# Antibody Fv designs against an XRE-family HTH transcriptional regulator from Longimicrobium

Target (unprefixed residues): MARYDPDPPFGAVLRRLRTDRRFTIEEAAQRGGVTANYLGDVERGQRNPTMKVVARILAGLQVSWTQFAELLDNSPEQKAP

Starting Fv (prefixes H: and L:, each chain numbered sequentially): VH: DVQLQESGPSLVKPSQTLSLTCSVTGDSITSNKWSWIRKFPGNRLEYMGYVSQSGSTYYNPSLKSRISITRDTSKNQYYLDLNSVTTEDTATYYCANRTRGYWGQGTLVTVSA VL: DIVLTQSPATLSVTPGNSVSLSCRASQSVYMFLHWYQQKSHESPRLLIKAATYRESGIPSRFSGSGSGTDFTLSINSVETEDFGMYFCQQILKKLWTFGGGTKLEIK

The two are predicted to dock like this:
């Protein structure tokens, strides 16, 4: 099973963090050491990343775990892709 | 400076509806998600649900048939209704802000004949 | 549901000694775990957010570590005001879940 589908949709929150910082998928993927296709799949909830991979993506975006947690908790209603 | 205060009856009879009010000061209830959480005798904590910024709700599936969370934005209050209570619903009920870790002082509700 | 299992259920300690409290999750919660302290007749007090980040105003003798499924709260040189209940909480899912708690009591 390769699909990741969290409740709430935490891929959507990662996408919001990326777009708020005005990174393209390609730029964020390069900074996080993953392929653009992989990051796109994570954002759409189609891949279930390991914690190590999530940590690299967040570091590349210059986002702390507490910032991510706050956005995850306070997100408007969102649906998994 | 956000403060939450629970209010409502401390004693409810079995089969009745438990109704509580949370009064919020220092923030608008439309700017965050607002939760109800209860602590049973023996210190077990249970998340009950929230009302969101848009007024939509989320409920713990174990309570979904009995719980209602509503709000009144003009009073900056939100409410818990828990239907058909039994003695197993005896607990301290807290209102809480979902994102900033602010909790009310809690109110003990005893369900007893 | 994500089950959080705290151990031990009760921990007796002489003030001045150090302790560690365990919280284990039934599935990875990444870093999305909080630690609370709750004393009798008080609301829970947030100590550690996101596994390792100490909340403002919390004494430095409290620290959190771990990630994924295995988390630890450490209290160095326990003081008399530290006795009470400690809970872990996961915040990954809409349905928050809490550990059963560890009671820290004087030996």
């Amino acid at each position: 099973m390769a699909r990741y589908d969290p409740d709430p949709p935490f891929g959507a929150v990662l996408r919001r963090l990326r777009t708020d910082r005005r990174f393209t998928i390609e730029e964020a993927a390069q900074r996080g050491g993953v392929t653009a296709n992989y990051l796109g799949d994570v954002e759409r909830g189609q891949r279930n990343p390991t914690m190590k991979v999530v940590a690299r993506i967040l570091a590349g975006l210059q986002v702390s775990w507490t910032q991510f947690a706050e956005l995850l908790d306070n997100s408007p209603e969102q649906k998994a892709p | 400076d956000v403060q939450l205060q629970e209010s409502g009856p401390s004693l409810v009879k079995p089969s009745q509806t438990l109704s509580l009010t949370c009064s919020v000061t220092g923030d608008s209830i439309t700017s965050n998600k607002w939760s109800w959480i209860r602590k049973f005798p023996g210190n077990r904590l249970e998340y009950m649900g929230y009302v969101s910024q848009s007024g939509s709700t989320y409920y713990n599936p174990s309570l979904k048939s009995r719980i209602s969370i509503t709000r009144d934005t003009s009073k900056n209050q939100y409410y818990l209704d828990l239907n058909s209570v039994t003695t197993e619903d005896t607990a301290t009920y807290y209102c809480a802000n979902r994102t900033r870790g602010y909790w009310g002082q809690g109110t003990l509700v005893t369900v007893s004949a | 549901d994500i089950v959080l299992t705290q151990s031990p259920a009760t921990l007796s300690v002489t003030p001045g000694n150090s302790v560690s409290l365990s919280c284990r999750a039934s599935q990875s919660v990444y870093m999305f775990l909080h630690w609370y302290q709750q004393k009798s007749h008080e609301s829970p007090r947030l100590l550690i957010k996101a596994a390792t980040y100490r909340e403002s105003g919390i004494p430095s003798r409290f620290s959190g570590s771990g990630s994924g499924t295995d988390f630890t709260l450490s209290i160095n040189s326990v003081e008399t005001e530290d006795f009470g209940m400690y809970f872990c909480q996961q915040i990954l899912k809409k349905l928050w879940t809490f550990g059963g708690g560890t009671k820290l009591e004087i030996k």

Structures and outcomes alike are computed, not measured, with each effect drawn from a comparison of predicted interfaces.

## Design 1: H:K33R/L:L92K

H:K33 in CDR-H1 hydrogen-bonds to the backbone of D73 and S75, while L:L92 in CDR-L3 only grazes D7, P8 and L72.

The pair is predicted to improve binding over the start and becomes the incumbent. H:R33 keeps the S75 bond, L:K92 packs on P8, and L:Y30 gains contact with T50. Added positive charge may suit this acidic surface, though neither substitution is isolated.

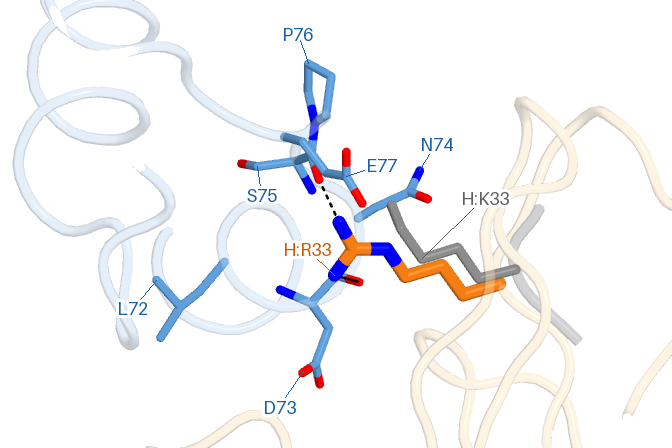
H:K33R near D73 and S75, with the old side chain gray, the new one orange and target residues blue. Each close-up shows one of several predicted models, with close polar atoms joined by dashes; the discussion ignores those that don't recur across predictions.

## Design 2: H:S56F/L:Y30E/L:F32L

H:S56 in CDR-H2 hydrogen-bonds to E77. In CDR-L1, L:Y30 lies against F10, T50, M51, V54 and W65 and bonds to the P49 backbone, while L:F32 contacts F10, W65, F68, A69 and L72.

These substitutions are expected to reduce affinity sharply and are dropped. No reliable pose emerges. Placing glutamate against a largely hydrophobic patch is one plausible cause.

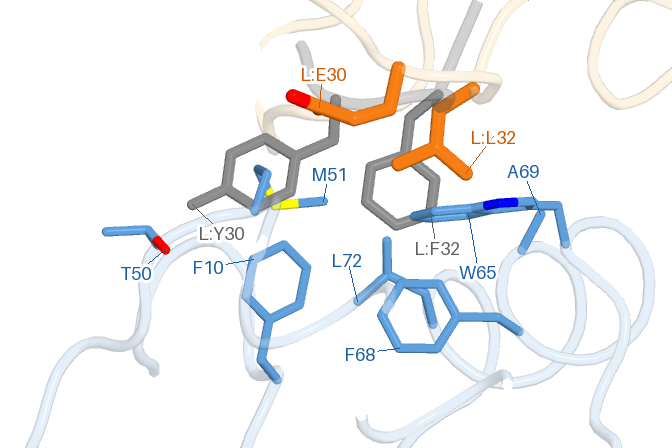
L:F32L and L:Y30E with F10, M51, W65 and F68.

## Design 3: H:R33V/H:T99N/L:F32W

H:R33 bonds to the S75 backbone, H:T99 in CDR-H3 rests on D73 and N74, and L:F32 sits among F10, W65, F68, A69 and L72.

The combination is predicted to be strongly deleterious, so the incumbent stands. The binding mode is uncertain, but valine cannot make a side-chain hydrogen bond, and tryptophan may be too large for its site.

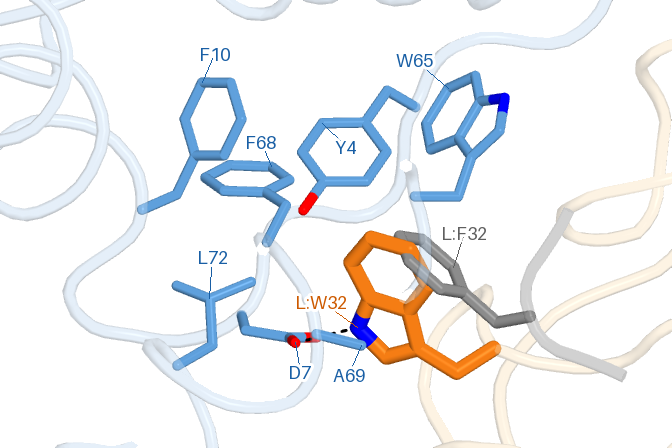
L:F32W with F10, W65, F68 and L72.

## Design 4: L:Y30M/L:A50S/L:K93N

L:Y30 covers the patch around M51, and L:A50 in CDR-L2 packs on W65 and T66. L:K93 in CDR-L3 lies along D7 and P8, bonding to the D7 backbone.

Binding is predicted to weaken greatly, and nothing is kept. Without a dependable pose, the loss of a ring at L:30 and added polarity beside W65 remain only suspects.

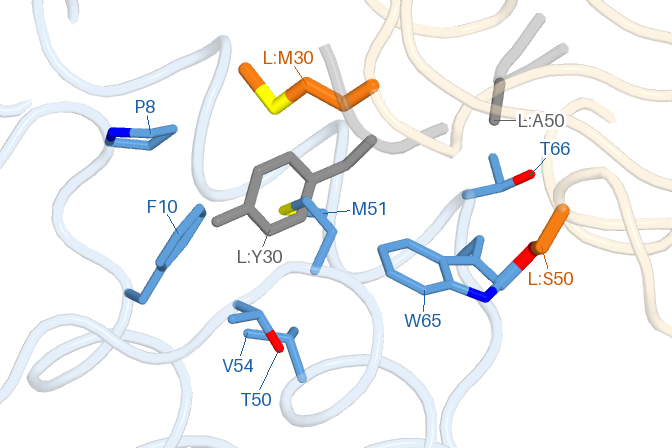
L:Y30M and L:A50S with M51, W65 and T66.

## Design 5: H:R98Q/H:T99R/L:Y30F

H:R98 in CDR-H3 forms a salt bridge with D73, and H:T99 contacts D73 and N74. L:Y30 combines hydrophobic packing with its bond to P49.

This set is predicted to be highly damaging and is discarded. The Fv cannot be placed with confidence. Glutamine removes a charge next to D73, and arginine may crowd H:99; the share due to L:Y30F is unknown.

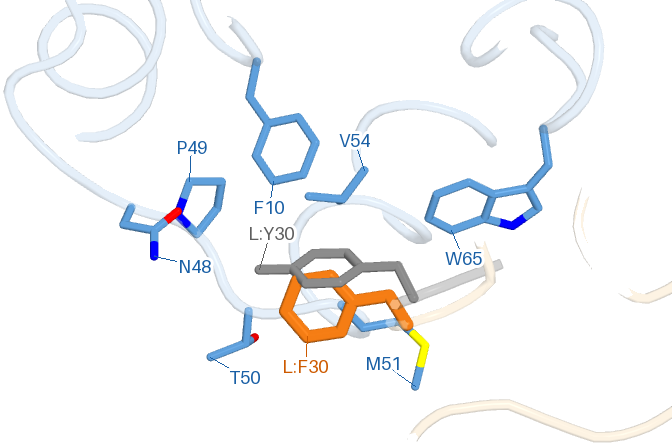
L:Y30F laid onto the incumbent's pose, with P49, M51 and W65.

## Design 6: H:S56G/H:T99Y

H:S56 offers its hydroxyl to E77, and the compact H:T99 sits against D73 and N74.

The two substitutions are predicted to impair binding severely, leaving the incumbent in place. H:G56 has no steady contact, and H:Y99 packs on E70 and N74. Light-chain contacts with T50, T66 and P8 also disappear, suggesting that the bulky ring may shift the Fv.

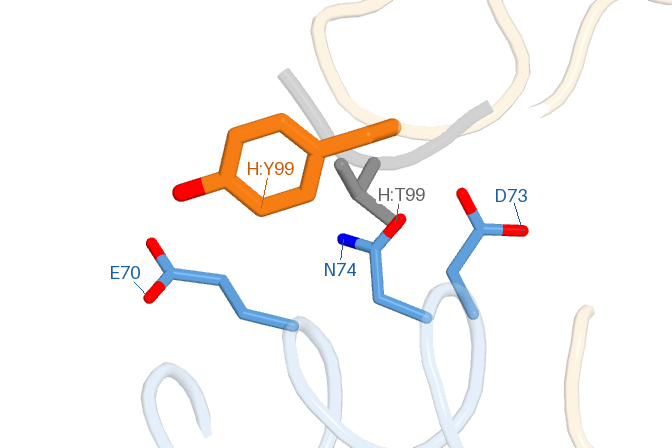
H:T99Y with E70, D73 and N74.

## Design 7: L:F32L/L:I91R/L:K93R

L:F32 occupies the hydrophobic site around F68. In CDR-L3, L:I91 presses against D73, and L:K93 contacts D7 and P8.

Together the substitutions are expected to enhance affinity, making this the incumbent. L:R91 forms a salt bridge with D73, L:L32 retains F68, A69 and L72, and L:R93 barely reaches D7 and P8. H:Y50 gains a hydrogen bond to E77, while L:K94 loses a salt bridge with D5. Giving D73 a charged partner in place of a nonpolar one is the likeliest benefit. L:F32L alone now seems a poor explanation for design 2.

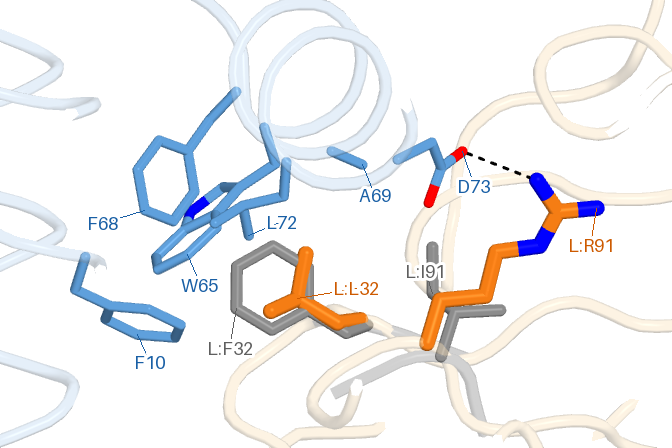
L:F32L and L:I91R with F68, A69, L72 and D73.

## Design 8: L:K49Y/L:W96N

The framework residue L:K49 brushes T66, and L:W96 in CDR-L3 makes only slight contact with D73.

A large predicted weakening of binding rules out the pair, and no trustworthy pose is found. Such marginal contacts do not explain the result.

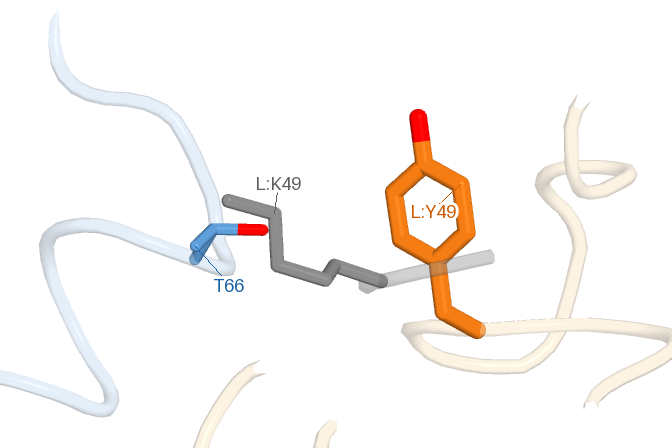
L:K49Y beside T66.

## Design 9: H:R33K/L:R91I/L:K92L

All three positions revert to their starting residues. In the incumbent, H:R33 contacts N74 and the S75 backbone, L:R91 pairs with D73, and L:K92 packs on F10.

The reversion is predicted to impair binding and is not kept. H:K33 bonds to the D73 and S75 backbone, and L:L92 packs on P8 and F10, but L:I91 merely grazes A69. H:R98 takes over the D73 salt bridge, apparently without making up for the changes.

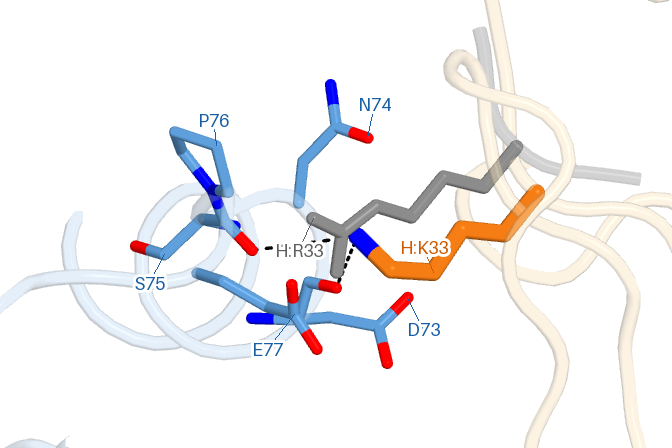
H:R33K with D73, N74 and S75.

## Design 10: H:S54D/L:Y30F/L:R93M

H:S54 in CDR-H2 has no steady target contact. L:Y30 packs around M51 and bonds to P49, while L:R93 scarcely touches D7 and P8.

This trio is predicted to be beneficial and becomes the incumbent. L:F30 loses the P49 bond but keeps its packing, so the hydroxyl appears dispensable. L:M93 settles on D7 and P8, and H:D54 just reaches K79. L:K92 regains P8, L:K94 regains its D5 salt bridge, and H:R33 adds a bond to the D73 backbone. A closer fit of CDR-L3 against the target's N-terminal loop may underlie the gain.

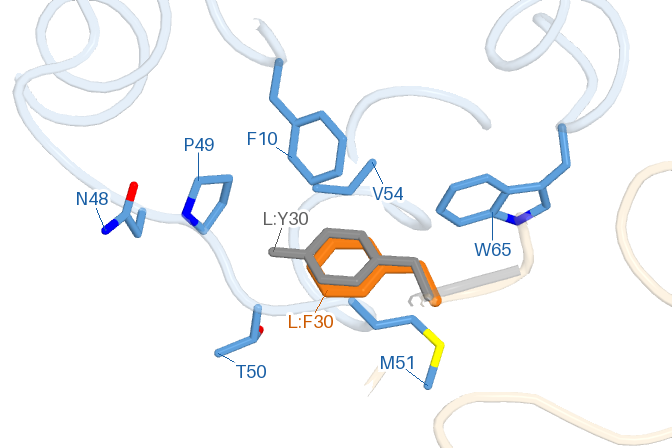
L:Y30F with F10, P49, M51, V54 and W65.

## Design 11: H:S52T/H:S56R/L:A50N

H:S52 and H:S56 in CDR-H2 both lightly touch E77. L:A50 sets its methyl group against W65 and T66.

Affinity is expected to fall steeply, so the incumbent remains. The pose is unresolved. As in design 4, a larger, polar residue at L:50 may fit poorly against W65, although the heavy-chain substitutions could also be responsible.

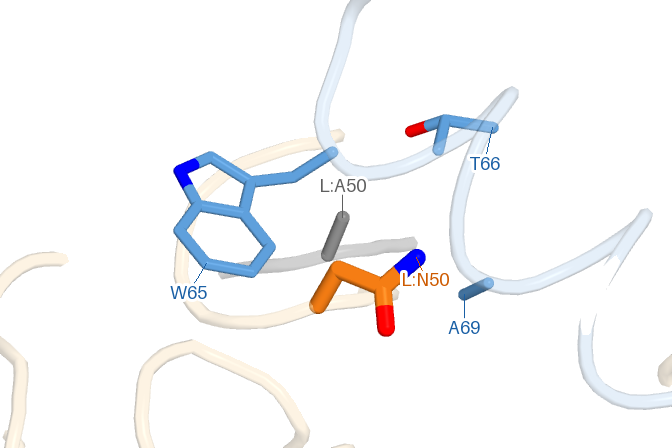
L:A50N with W65, T66 and A69.

## Design 12: H:R98K/L:F30L/L:L32H

H:R98 hydrogen-bonds to the D73 backbone. L:F30 spans F10, T50, M51, V54 and W65, and L:L32 contacts F10, F68 and A69.

The substitutions are predicted to be very damaging and are set aside. No credible pose results. Leucine may cover less of the patch at L:30, and histidine brings polarity into the hydrophobic site at L:32.

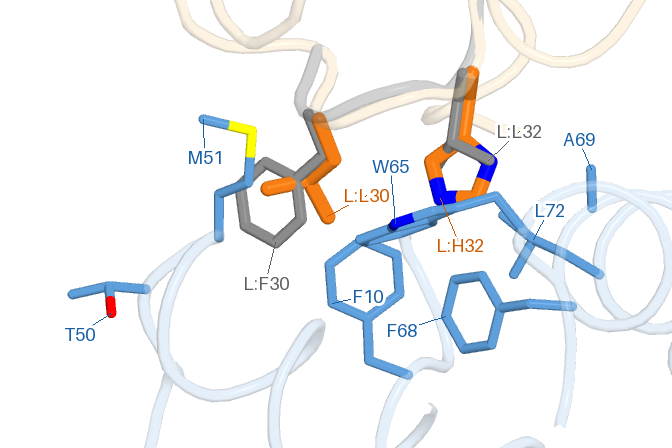
L:F30L and L:L32H laid onto the incumbent's pose, with F10, M51, W65 and F68.

## Design 13: H:D54S/H:S56P/L:A50Q

H:D54 and H:S56 lie at the edge of the interface, near K79 and E77 respectively. L:A50 is tucked against W65 and T66.

This design is predicted to weaken binding markedly and is dropped. H:S54 bonds to E77, but H:P56 makes no lasting contact, and L:Q50 packs on A69 instead of W65 and T66. H:R33, H:Y50 and H:R98 lose contacts too. Glutamine may not fit where alanine does, and proline may distort CDR-H2.

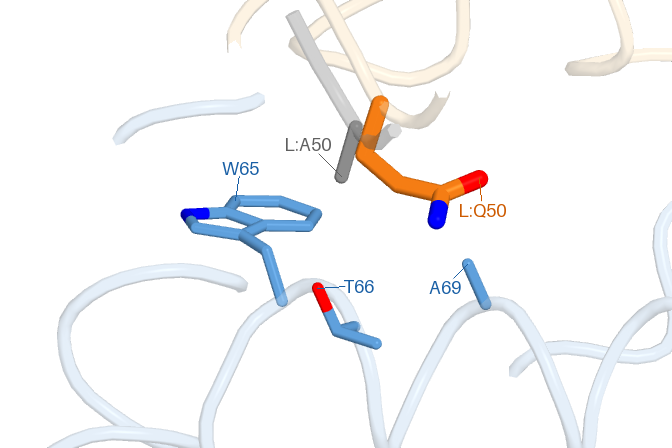
L:A50Q with W65, T66 and A69.

## Design 14: L:F30H/L:R91N/L:K94R

L:F30 covers the M51 patch, and L:R91 pairs with D73. L:K94 in CDR-L3 forms salt bridges with D5 and E77, packs on D7 and bonds to it through the backbone.

The set is expected to reduce affinity, and the incumbent holds. L:H30 keeps F10, M51 and W65 but loses T50 and V54. L:N91 hydrogen-bonds to D73 and the A69 backbone, while L:R94 retains only D7. These hydrogen bonds, and new heavy-chain ones to N74, probably fail to repay the lost salt bridges and packing.

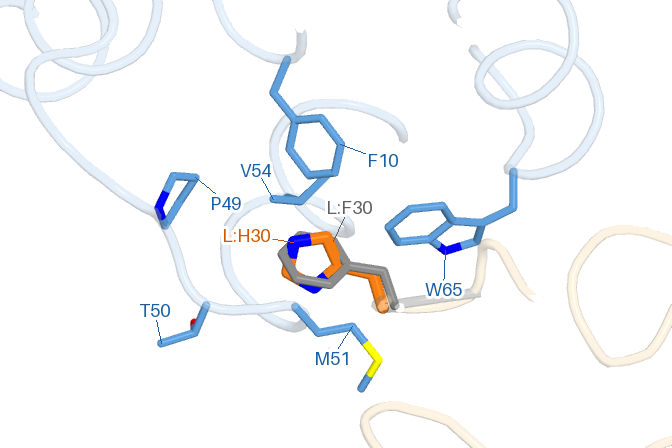
L:F30H with F10, T50, M51, V54 and W65.

## Design 15: H:S52Y/L:F30Y/L:W96Y

H:S52 and L:W96 barely reach E77 and D73 respectively, whereas L:F30 packs broadly around M51.

The combination is predicted to be severely deleterious and is not carried forward. H:Y52 packs on P76, L:Y30 restores the P49 bond, and L:Y96 bonds to D73. However, H:Q53 and H:T99 lose contacts with N74, and L:L32 loses F10. Since earlier incumbents accommodate L:Y30, displacement by one of the other tyrosines seems more likely.

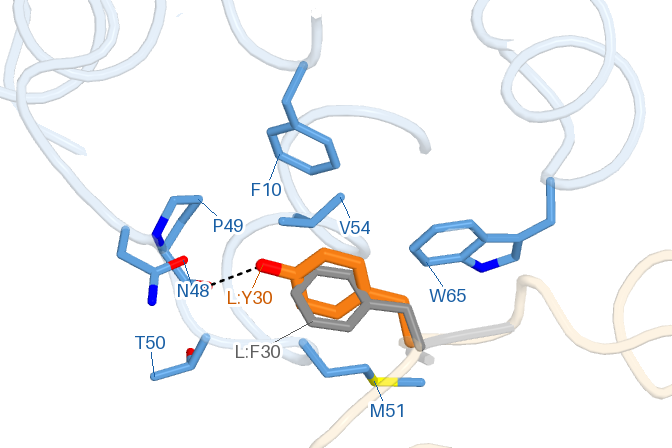
L:F30Y with P49, M51, V54 and W65.

## Design 16: H:R33T/L:W96N

H:R33 bonds to the D73 and S75 backbone, packs on N74 and forms a salt bridge with E77. L:W96 skims D73.

The pair is predicted to be neutral, so the incumbent is retained. H:T33 hydrogen-bonds to N74 through backbone and side chain, perhaps compensating for the arginine's contacts, while L:N96 has no steady contact. Tolerance of L:W96N here points to L:K49Y as the likelier problem in design 8, though the backgrounds differ.

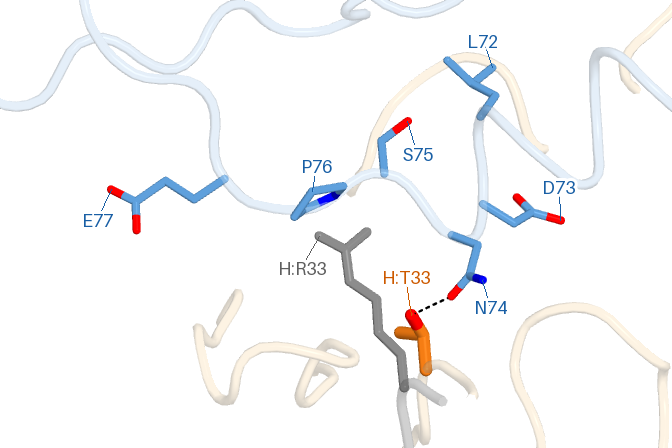
H:R33T with D73, N74, S75 and E77.

## The final design

Design 10 is the best overall. It carries H:K33R/H:S54D/L:Y30F/L:F32L/L:I91R/L:L92K/L:K93M and is predicted to bind far more strongly than the start, with a confidently modelled interface.

Final sequence: VH: DVQLQESGPSLVKPSQTLSLTCSVTGDSITSNRWSWIRKFPGNRLEYMGYVSQDGSTYYNPSLKSRISITRDTSKNQYYLDLNSVTTEDTATYYCANRTRGYWGQGTLVTVSA VL: DIVLTQSPATLSVTPGNSVSLSCRASQSVFMLLHWYQQKSHESPRLLIKAATYRESGIPSRFSGSGSGTDFTLSINSVETEDFGMYFCQQRKMKLWTFGGGTKLEIK

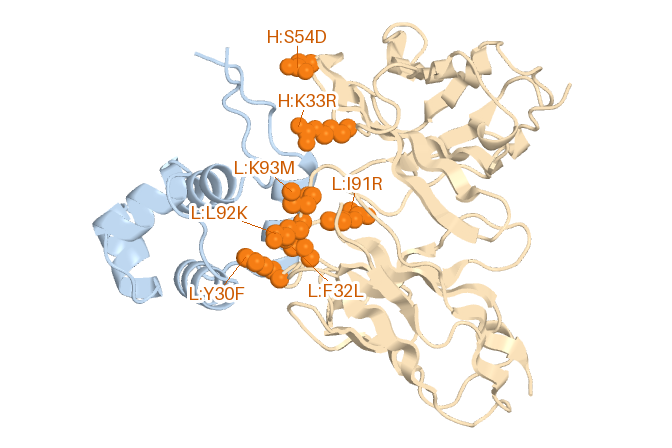
The whole final complex, with the target pale blue, the Fv pale orange and side chains that differ from the start as orange spheres.

## What the predictions favor

On the hydrophobic face formed by F10, M51, V54, W65 and F68, the predictions favor phenylalanine or tyrosine at L:30, leucine or phenylalanine at L:32, and a small alanine at L:50.

Around the acidic residues, they favor positive charge: L:R91 for D73 and L:K94 for D5 and E77. H:R98 and a compact H:T99 also engage D73, while H:Q53 and H:Y50 supply hydrogen bonds to N74 and E77. H:33 appears to need a hydrogen-bonding side chain, whether long or short. Near D7, P8 and F10, L:K92 and L:M93 provide flexible chains for packing.

The predictions disfavor polar or non-aromatic replacements at L:30, tryptophan or histidine at L:32, larger residues at L:50 and H:99, tyrosine at L:49, and losing the charge at L:91. Every design altering H:S52, H:S56 or H:R98 also fares poorly. Because substitutions always come in groups, each of these preferences is an inference.